User: The target is a putative nuclease from a viral metagenome: MIYLDDRVGAKELFPYFGVGSCKIQRLSYGDVMFTGNGPEGVTYRIGIERKVVRDLISSMANGRLVGHQLAGMKNSYNVVYVLVEGAFRPAQDSGLVEMYSRHCWHVADFGESRRRFMYRDIVAFLNTLGICGGVTVLRAGTRVETAAIVSALHYWWTNKEFEEHHGHMKEFVPEVVLPLGKVSTVRRVAMTLPGIGWELSSRVADKFENVLQMVSAPVEEWETIPGIGNGIATKAVRELRGLE

The starting design is a 72-residue minibinder: SIYDLVAELFEELLDGDFEDAEEMQEMLDEMYAYLLQYAAENIDDEEDREKMEEHINESYEIYEDVIEDAES

Co-folded model of the target and the binder:
């Protein structure tokens, strides 16, 4: 079941969904929420923030998307998507952002000052959300495509177990490509542990220099890692030592 | 298909050039009547038809609120 927030910005998407696929429900954060199959049968909460392109560019100036909304999303959901809706492109000669409206492309003006933005600055902002913000950034051209993408994500998260998504790559288990280089062996092992994802595994790799040090560490040493409490630390030590 | 028709009509409503909320509501009412008639004429299975009619009814109710919110 896909849940749409009951406020403007979300509820108007309802007609574009398949019959019986979504319901209106107030959300504290985000425009869309659903649950899905996380690692090892853990139920994940997935949140999606929808931003129409004009509103996205406006929020770059005031930092609102990066501020309270993103923090709230990351605290409320295991996985966060930011879906940017609307067509935009670089003007051929100037590189200024153009938006599509009334059947043609226009250089977009913003606010009373009629401020203009470079396309590269929009891409840089989206890249910062993805790389630094730890969210998946998606783009849709229309409301129809927005609903189709949301429905496709819901299908991906619910149609099979999380571990089965590697079926097309079973003989190729790719190393995670980092912005700053190859993922350490400590981080790769840490990511296999219950409750330790991409961000927490980085902090584990900052704490331990090698796998031997990591597997030898007691629960209390794990608890010194920011974001790792007794529950995760206990599971990590038990898993690594083959204890149940 | 009826899904394509629903999407097309609601896009026309949102992107339409209306003088006021009353004009927008009149279009919504016309769309609603048309969609219900289309479902009755083109969906043979009773269960599938009832589910589509519920979807159309809920879409109508949501968009009444959308139009009312735009008034304020």
């Amino acid at each position: 079941m896909i849940y749409l927030d009951d406020r403007v910005g979300a509820k108007e998407l309802f007609p574009y969904f398949g019959v019986g696929s979504c319901k209106i429900q107030r959300l504290s954060y985000g425009d869309v929420m659903f649950t899905g199959n996380g690692p090892e049968g853990v139920t994940y909460r997935i949140g999606i923030e929808r931003k129409v392109v004009r509103d996205l560019i406006s929020s770059m100036a005031n930092g609102r998307l990066v501020g309270h909304q993103l923090a709230g999303m990351k605290n409320s959901y295991n996985v966060v998507y930011v879906l940017v809706e609307g067509a935009f492109r670089p003007a051929q000669d100037s590189g200024l952002v153009e938006m599509y409206s009334r059947h043609c492309w226009h250089v977009a003006d913003f606010g009373e000052s009629r401020r203009r933005f470079m396309y590269r600055d929009i891409v840089a902002f989206l890249n910062t959300l993805g790389i630094c913000g730890g969210v998946t950034v998606l783009r849709a051209g229309t409301r129809v495509e927005t609903a189709a993408i949301v429905s496709a994500l819901h299908y991906w998260w619910t149609n099979k177990e999380f571990e089965e998504h590697h079926g097309h790559m079973k003989e190729f288990v790719p190393e995670v490509v980092l912005p700053l280089g190859k993922v350490s062996t400590v981080r790769r092992v840490a990511m296999t542990l219950p409750g330790i994802g991409w961000e927490l595994s980085s902090r584990v790799a900052d704490k331990f220099e090698n796998v031997l040090q990591m597997v030898s560490a007691p629960v209390e040493e794990w608890e010194t890692i920011p974001g790792i409490g007794n529950g995760i630390a206990t599971k990590a030590v038990r898993e690594l030592r083959g204890l149940e | 298909s009826i899904y394509d028709l629903v999407a097309e009509l609601f896009e026309e409503l949102l992107d339409g050039d209306f003088e006021d909320a009353e004009e927008m509501q009149e279009m919504l009412d016309e769309m609603y009547a048309y969609l219900l008639q289309y479902a009755a004429e083109n969906i043979d299975d009773e269960e599938d038809r009832e589910k589509m009619e519920e979807h159309i009814n809920e879409s109508y109710e949501i968009y009444e609120d959308v139009i009312e919110d735009a008034e304020s």

How does it sit on the target?

Expert: Every structure and outcome here is computed, with nothing measured. Binder helices 1 and 3 meet around the target's P15. Helix 1 also reaches target Y16 and R143, while helix 3 runs from target V19 past F14 to K11 and V8. Each variant is built on and compared with the parent sequence, the best design so far.

User: What does the binder edit E11A do?

Expert: E11 hydrogen-bonds to target Y16 and forms a salt bridge with R143. With alanine, predicted binding is essentially unchanged, and the parent sequence stays. A11 still touches target Y16 and makes a backbone hydrogen bond to R143, so the glutamate seems dispensable.

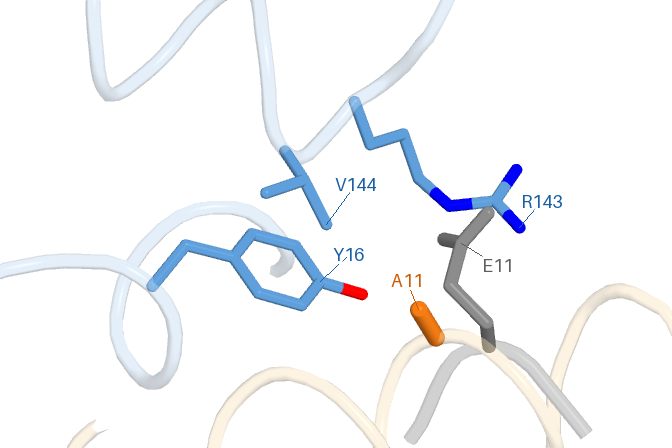
E11A beside target Y16 and R143, with the old side chain gray, the new one orange and target residues blue. Dashes in these pictures mark polar contacts in a single prediction; the text counts only contacts that most of the models share.

User: What about A7V with I62V?

Expert: A7 rests on target Y16, and I62 lies against target K11, F14 and I24. The pair is predicted to bind far worse, and the binder has no reliable placement. Shortening I62 may loosen its packing, but this variant cannot separate the edits.

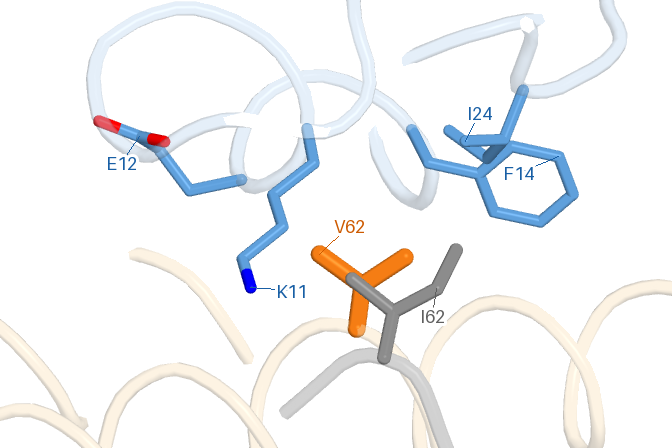
I62V overlaid on the parent's pose, near target K11, F14 and I24.

User: And H55S?

Expert: H55 touches target F14, P15 and V19 and hydrogen-bonds to the backbone of P15 and F17. Serine leaves the design much less likely to bind, by the model. No dependable complex emerges, probably because serine is too short to replace the ring's packing and hydrogen bonds.

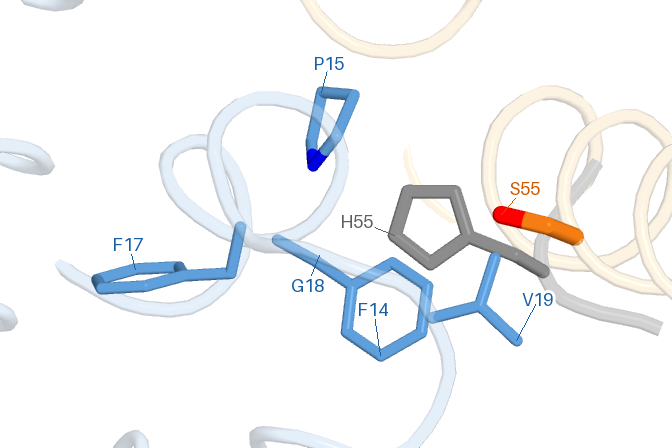
H55S beside target F14, P15, F17 and V19.

User: How do K51M and S59K fare together?

Expert: K51 only grazes target V19, while S59 sits against target P15. Predicted binding is sharply reduced, and the binder's position becomes uncertain. Lysine may be too long for the space beside the proline, though K51M could contribute.

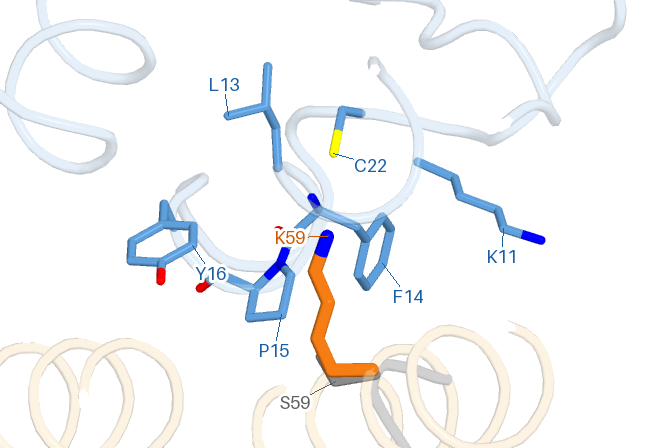
S59K overlaid on the parent's pose, near target F14, P15 and Y16.

User: What happens with D65L?

Expert: D65 makes only glancing contact with target K11. Leucine is predicted to weaken binding greatly, leaving no trustworthy arrangement. Losing a negative charge near the lysine may matter, but so faint a contact doesn't explain the size of the effect.

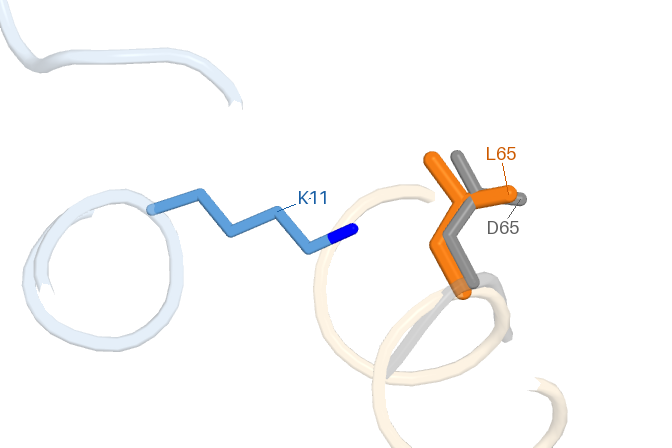
D65L overlaid on the parent's pose, near target K11.

User: And F10V, in helix 1?

Expert: F10 leans on target P15. The variant is predicted to bind worse. Valine touches target P15 and Y16, but binder H55 loses its hydrogen bond to the P15 backbone, and binder E11 loses some contact. The larger aromatic ring may help seat both helices.

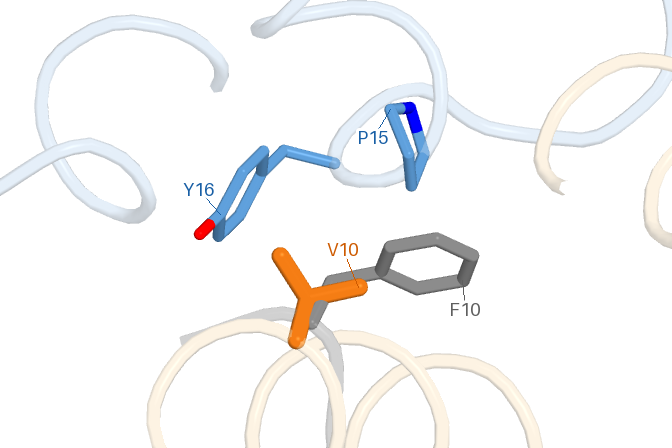
F10V beside target P15 and Y16.

User: What does I62M change?

Expert: I62 nestles among target K11, F14 and I24. With methionine, predicted binding is reduced. It reaches the same residues, yet binder E11 loses a hydrogen bond to target Y16 and its salt bridge with R143. Isoleucine's stiffer, branched shape may fit better than a flexible chain.

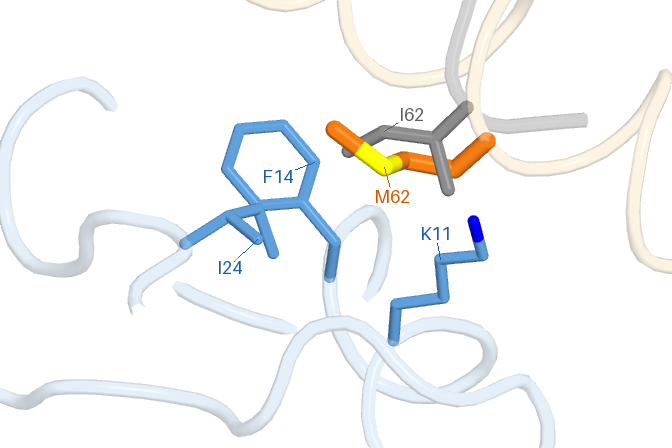
I62M among target K11, F14 and I24.

User: What about A7V with E58I?

Expert: A7 contacts target Y16, and E58 lies on target F14. Together the edits are predicted to strengthen binding, and both enter the parent sequence. V7 and I58 keep those partners, binder Y3 shifts onto target Y16, and binder D65 gains a salt bridge with target K11. Branched hydrophobic side chains plausibly suit these aromatic rings, though neither edit can be credited alone. Valine's acceptance here also points toward I62V as the earlier problem.

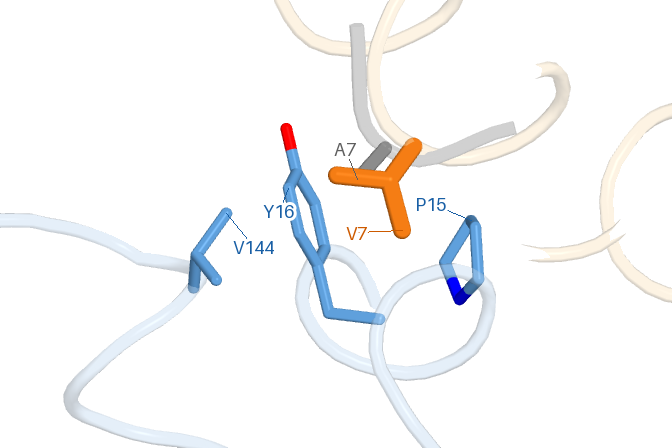
A7V beside target P15, Y16 and V144.

User: How about F10L with M52I?

Expert: F10 covers target P15, and M52 meets target V19. This variant is less likely to bind, by the model. Leucine keeps the proline contact, but I52 has no lasting partner, and binder H55 loses its hydrogen bond to the target backbone. Methionine's reach, phenylalanine's ring or both may matter.

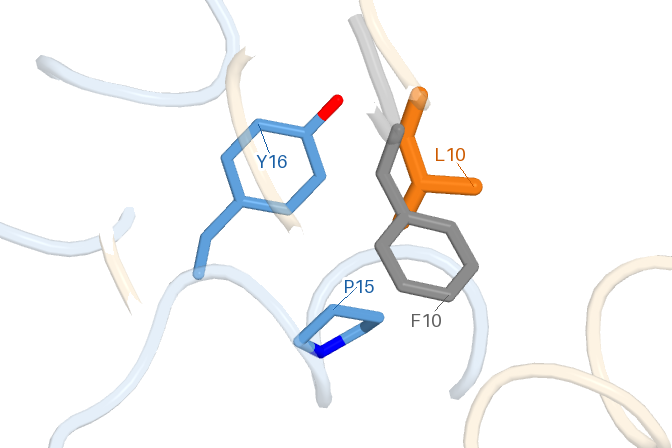
F10L beside target P15 and Y16.

User: And V6S with I62M?

Expert: V6 just brushes target P15, while I62 contacts target K11, F14 and I24. Predicted binding is greatly reduced, with no clear docking position. I62M was already unfavorable alone, and serine, a poorer fit for nonpolar surroundings, may add to the cost.

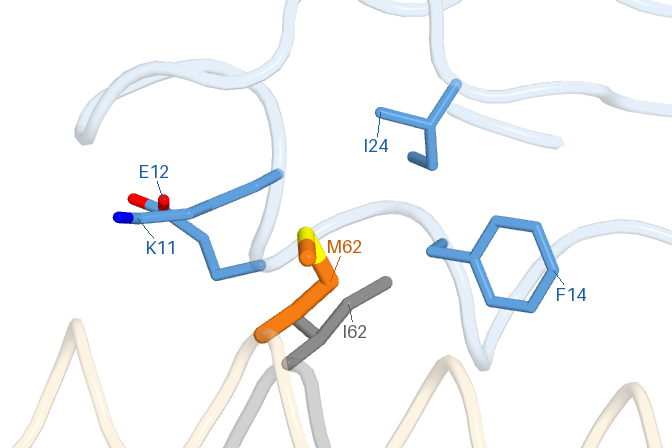
I62M beside target K11, E12, F14 and I24.

User: What do Y63R and D69N do?

Expert: Y63 lies against target E12 and P15 and hydrogen-bonds to the E12 backbone, while D69 touches target V8. The pair is predicted to bind much worse. Arginine keeps only the proline contact, N69 has no steady partner, and binder H55 loses its hold on target P15. Losing tyrosine's ring and hydroxyl is a plausible cause, but the edits aren't isolated.

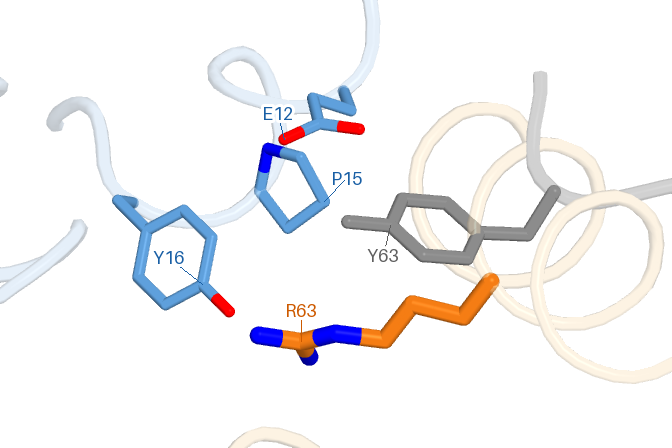
Y63R beside target E12, P15 and Y16.

User: What about V66L?

Expert: V66 touches target V8 and E12. Leucine is predicted to weaken binding. It adds contact with target K11, but binder D65 loses its salt bridge to that lysine, binder D15 loses its bridge to target R143, and binder D69 leaves target V8. The extra bulk may displace useful interactions.

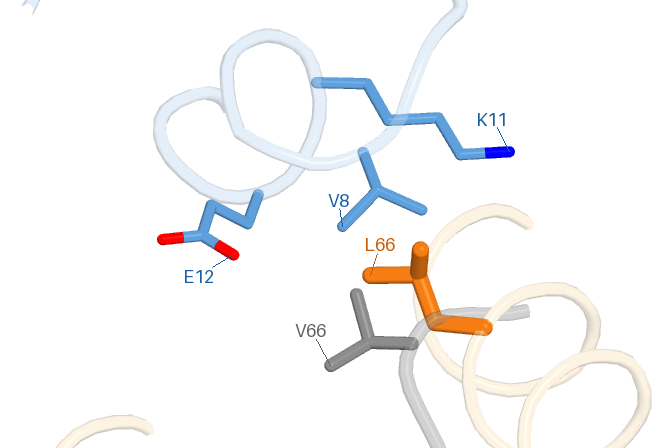
V66L beside target V8, K11 and E12.

User: And H55F with I58E?

Expert: H55 touches target F14, P15 and V19 and hydrogen-bonds to the P15 backbone, while I58 rests on target F14. By the model, the variant is far less likely to bind, and it cannot be placed reliably. Phenylalanine lacks histidine's hydrogen-bonding nitrogens, and glutamate returns a charge to an aromatic surface. Either could be responsible.

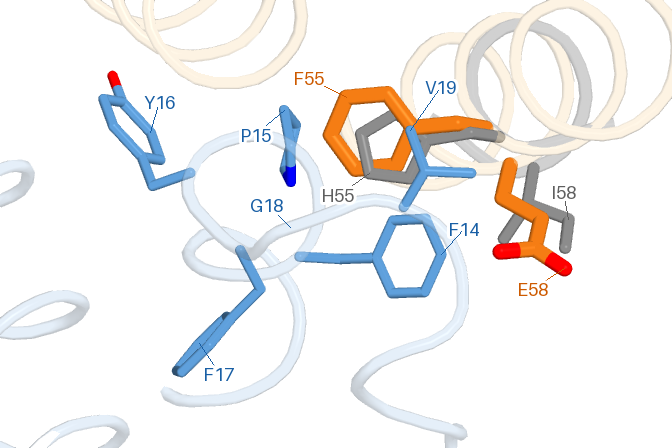
H55F and I58E overlaid on the parent's pose, near target F14, P15 and V19.

User: How does E11M with I62W fare?

Expert: E11 bonds to target Y16 and R143, and I62 sits among target K11, F14 and I24. These edits are predicted to weaken binding severely, with no convincing complex. Since position 11 tolerates alanine, tryptophan's bulk is the likelier cause.

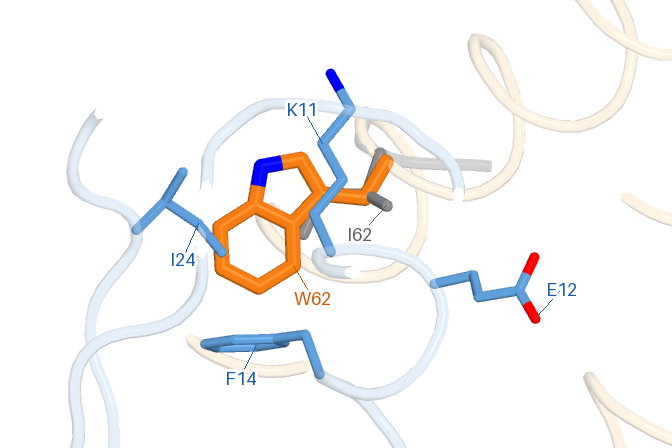
I62W overlaid on the parent's pose, near target K11, F14 and I24.

User: What does Y63W do?

Expert: Y63 touches target E12 and P15, with a hydrogen bond to the E12 backbone. Predicted binding is strongly reduced. Tryptophan keeps that bond and the proline contact but no longer lies against E12. Its larger ring may fit poorly, though the contacts only partly explain the drop.

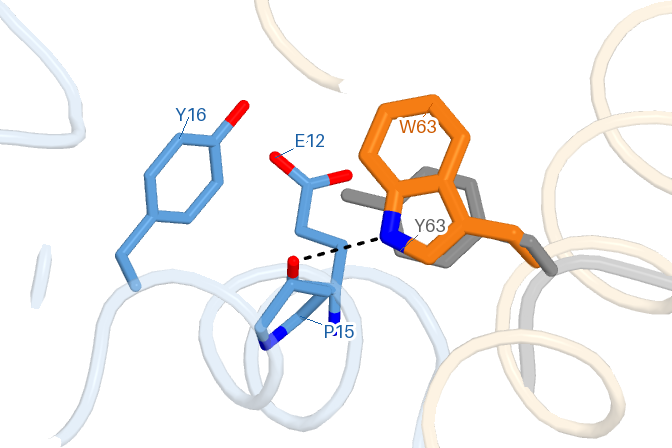
Y63W beside target E12, P15 and Y16.

User: And S59F?

Expert: S59 is tucked against target P15. With phenylalanine, the design is predicted to bind far worse and has no well-defined position. Together with the variant containing S59K, this suggests there is room only for a small side chain.

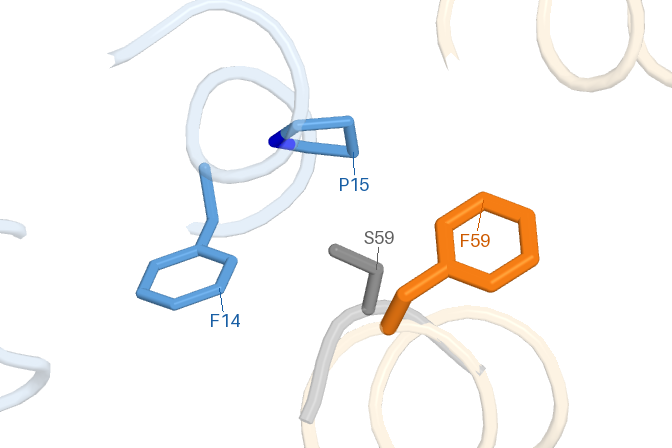
S59F beside target F14 and P15.

User: What about Y3H?

Expert: In the parent sequence, Y3 touches target Y16 and hydrogen-bonds to its backbone. Predicted binding is improved, and the edit is kept. Histidine hydrogen-bonds to the backbone of target P15 and F17 and lies against F17 and G18. Its compact polar ring probably suits the exposed backbone where the target's helix turns into a loop.

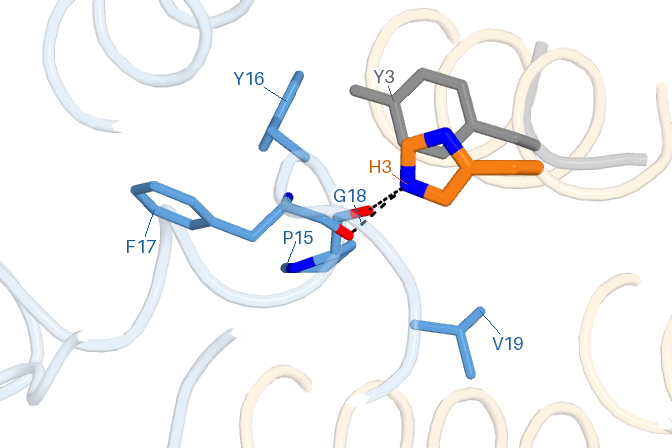
Y3H beside target P15, Y16, F17 and G18.

User: Which design is best overall?

Expert: The design carrying Y3H, A7V and E58I has a confidently modelled interface and is predicted to bind far better than the start: SIHDLVVELFEELLDGDFEDAEEMQEMLDEMYAYLLQYAAENIDDEEDREKMEEHINISYEIYEDVIEDAES

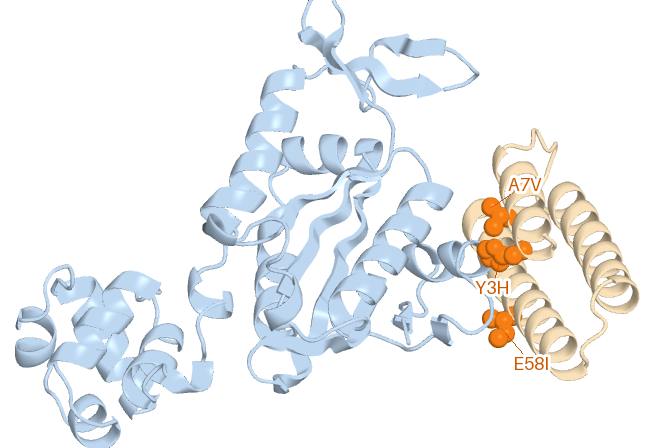
The final complex, with the target pale blue, the binder pale orange and side chains that differ from the start as orange spheres.

User: What does this target want from a binder?

Expert: The predictions favor a close fit around target P15, with phenylalanine at binder position 10, a small residue at 59 and tyrosine at 63. They also favor hydrogen bonds to the target's backbone, supplied by binder H3, H55 and Y63.

Branched hydrophobic residues suit the target's aromatic rings, with binder V7 on Y16 and binder I58 and I62 on F14. Near target K11, the predictions prefer aspartate at 65 and valine at 66, whereas binder E11's salt bridge appears optional.

They argue against bulk at 59, 62 or 66, against a shorter or more flexible chain at 62, and against replacing H55 or Y63, even with another aromatic residue. Some of these preferences rest on paired edits and are correspondingly less certain.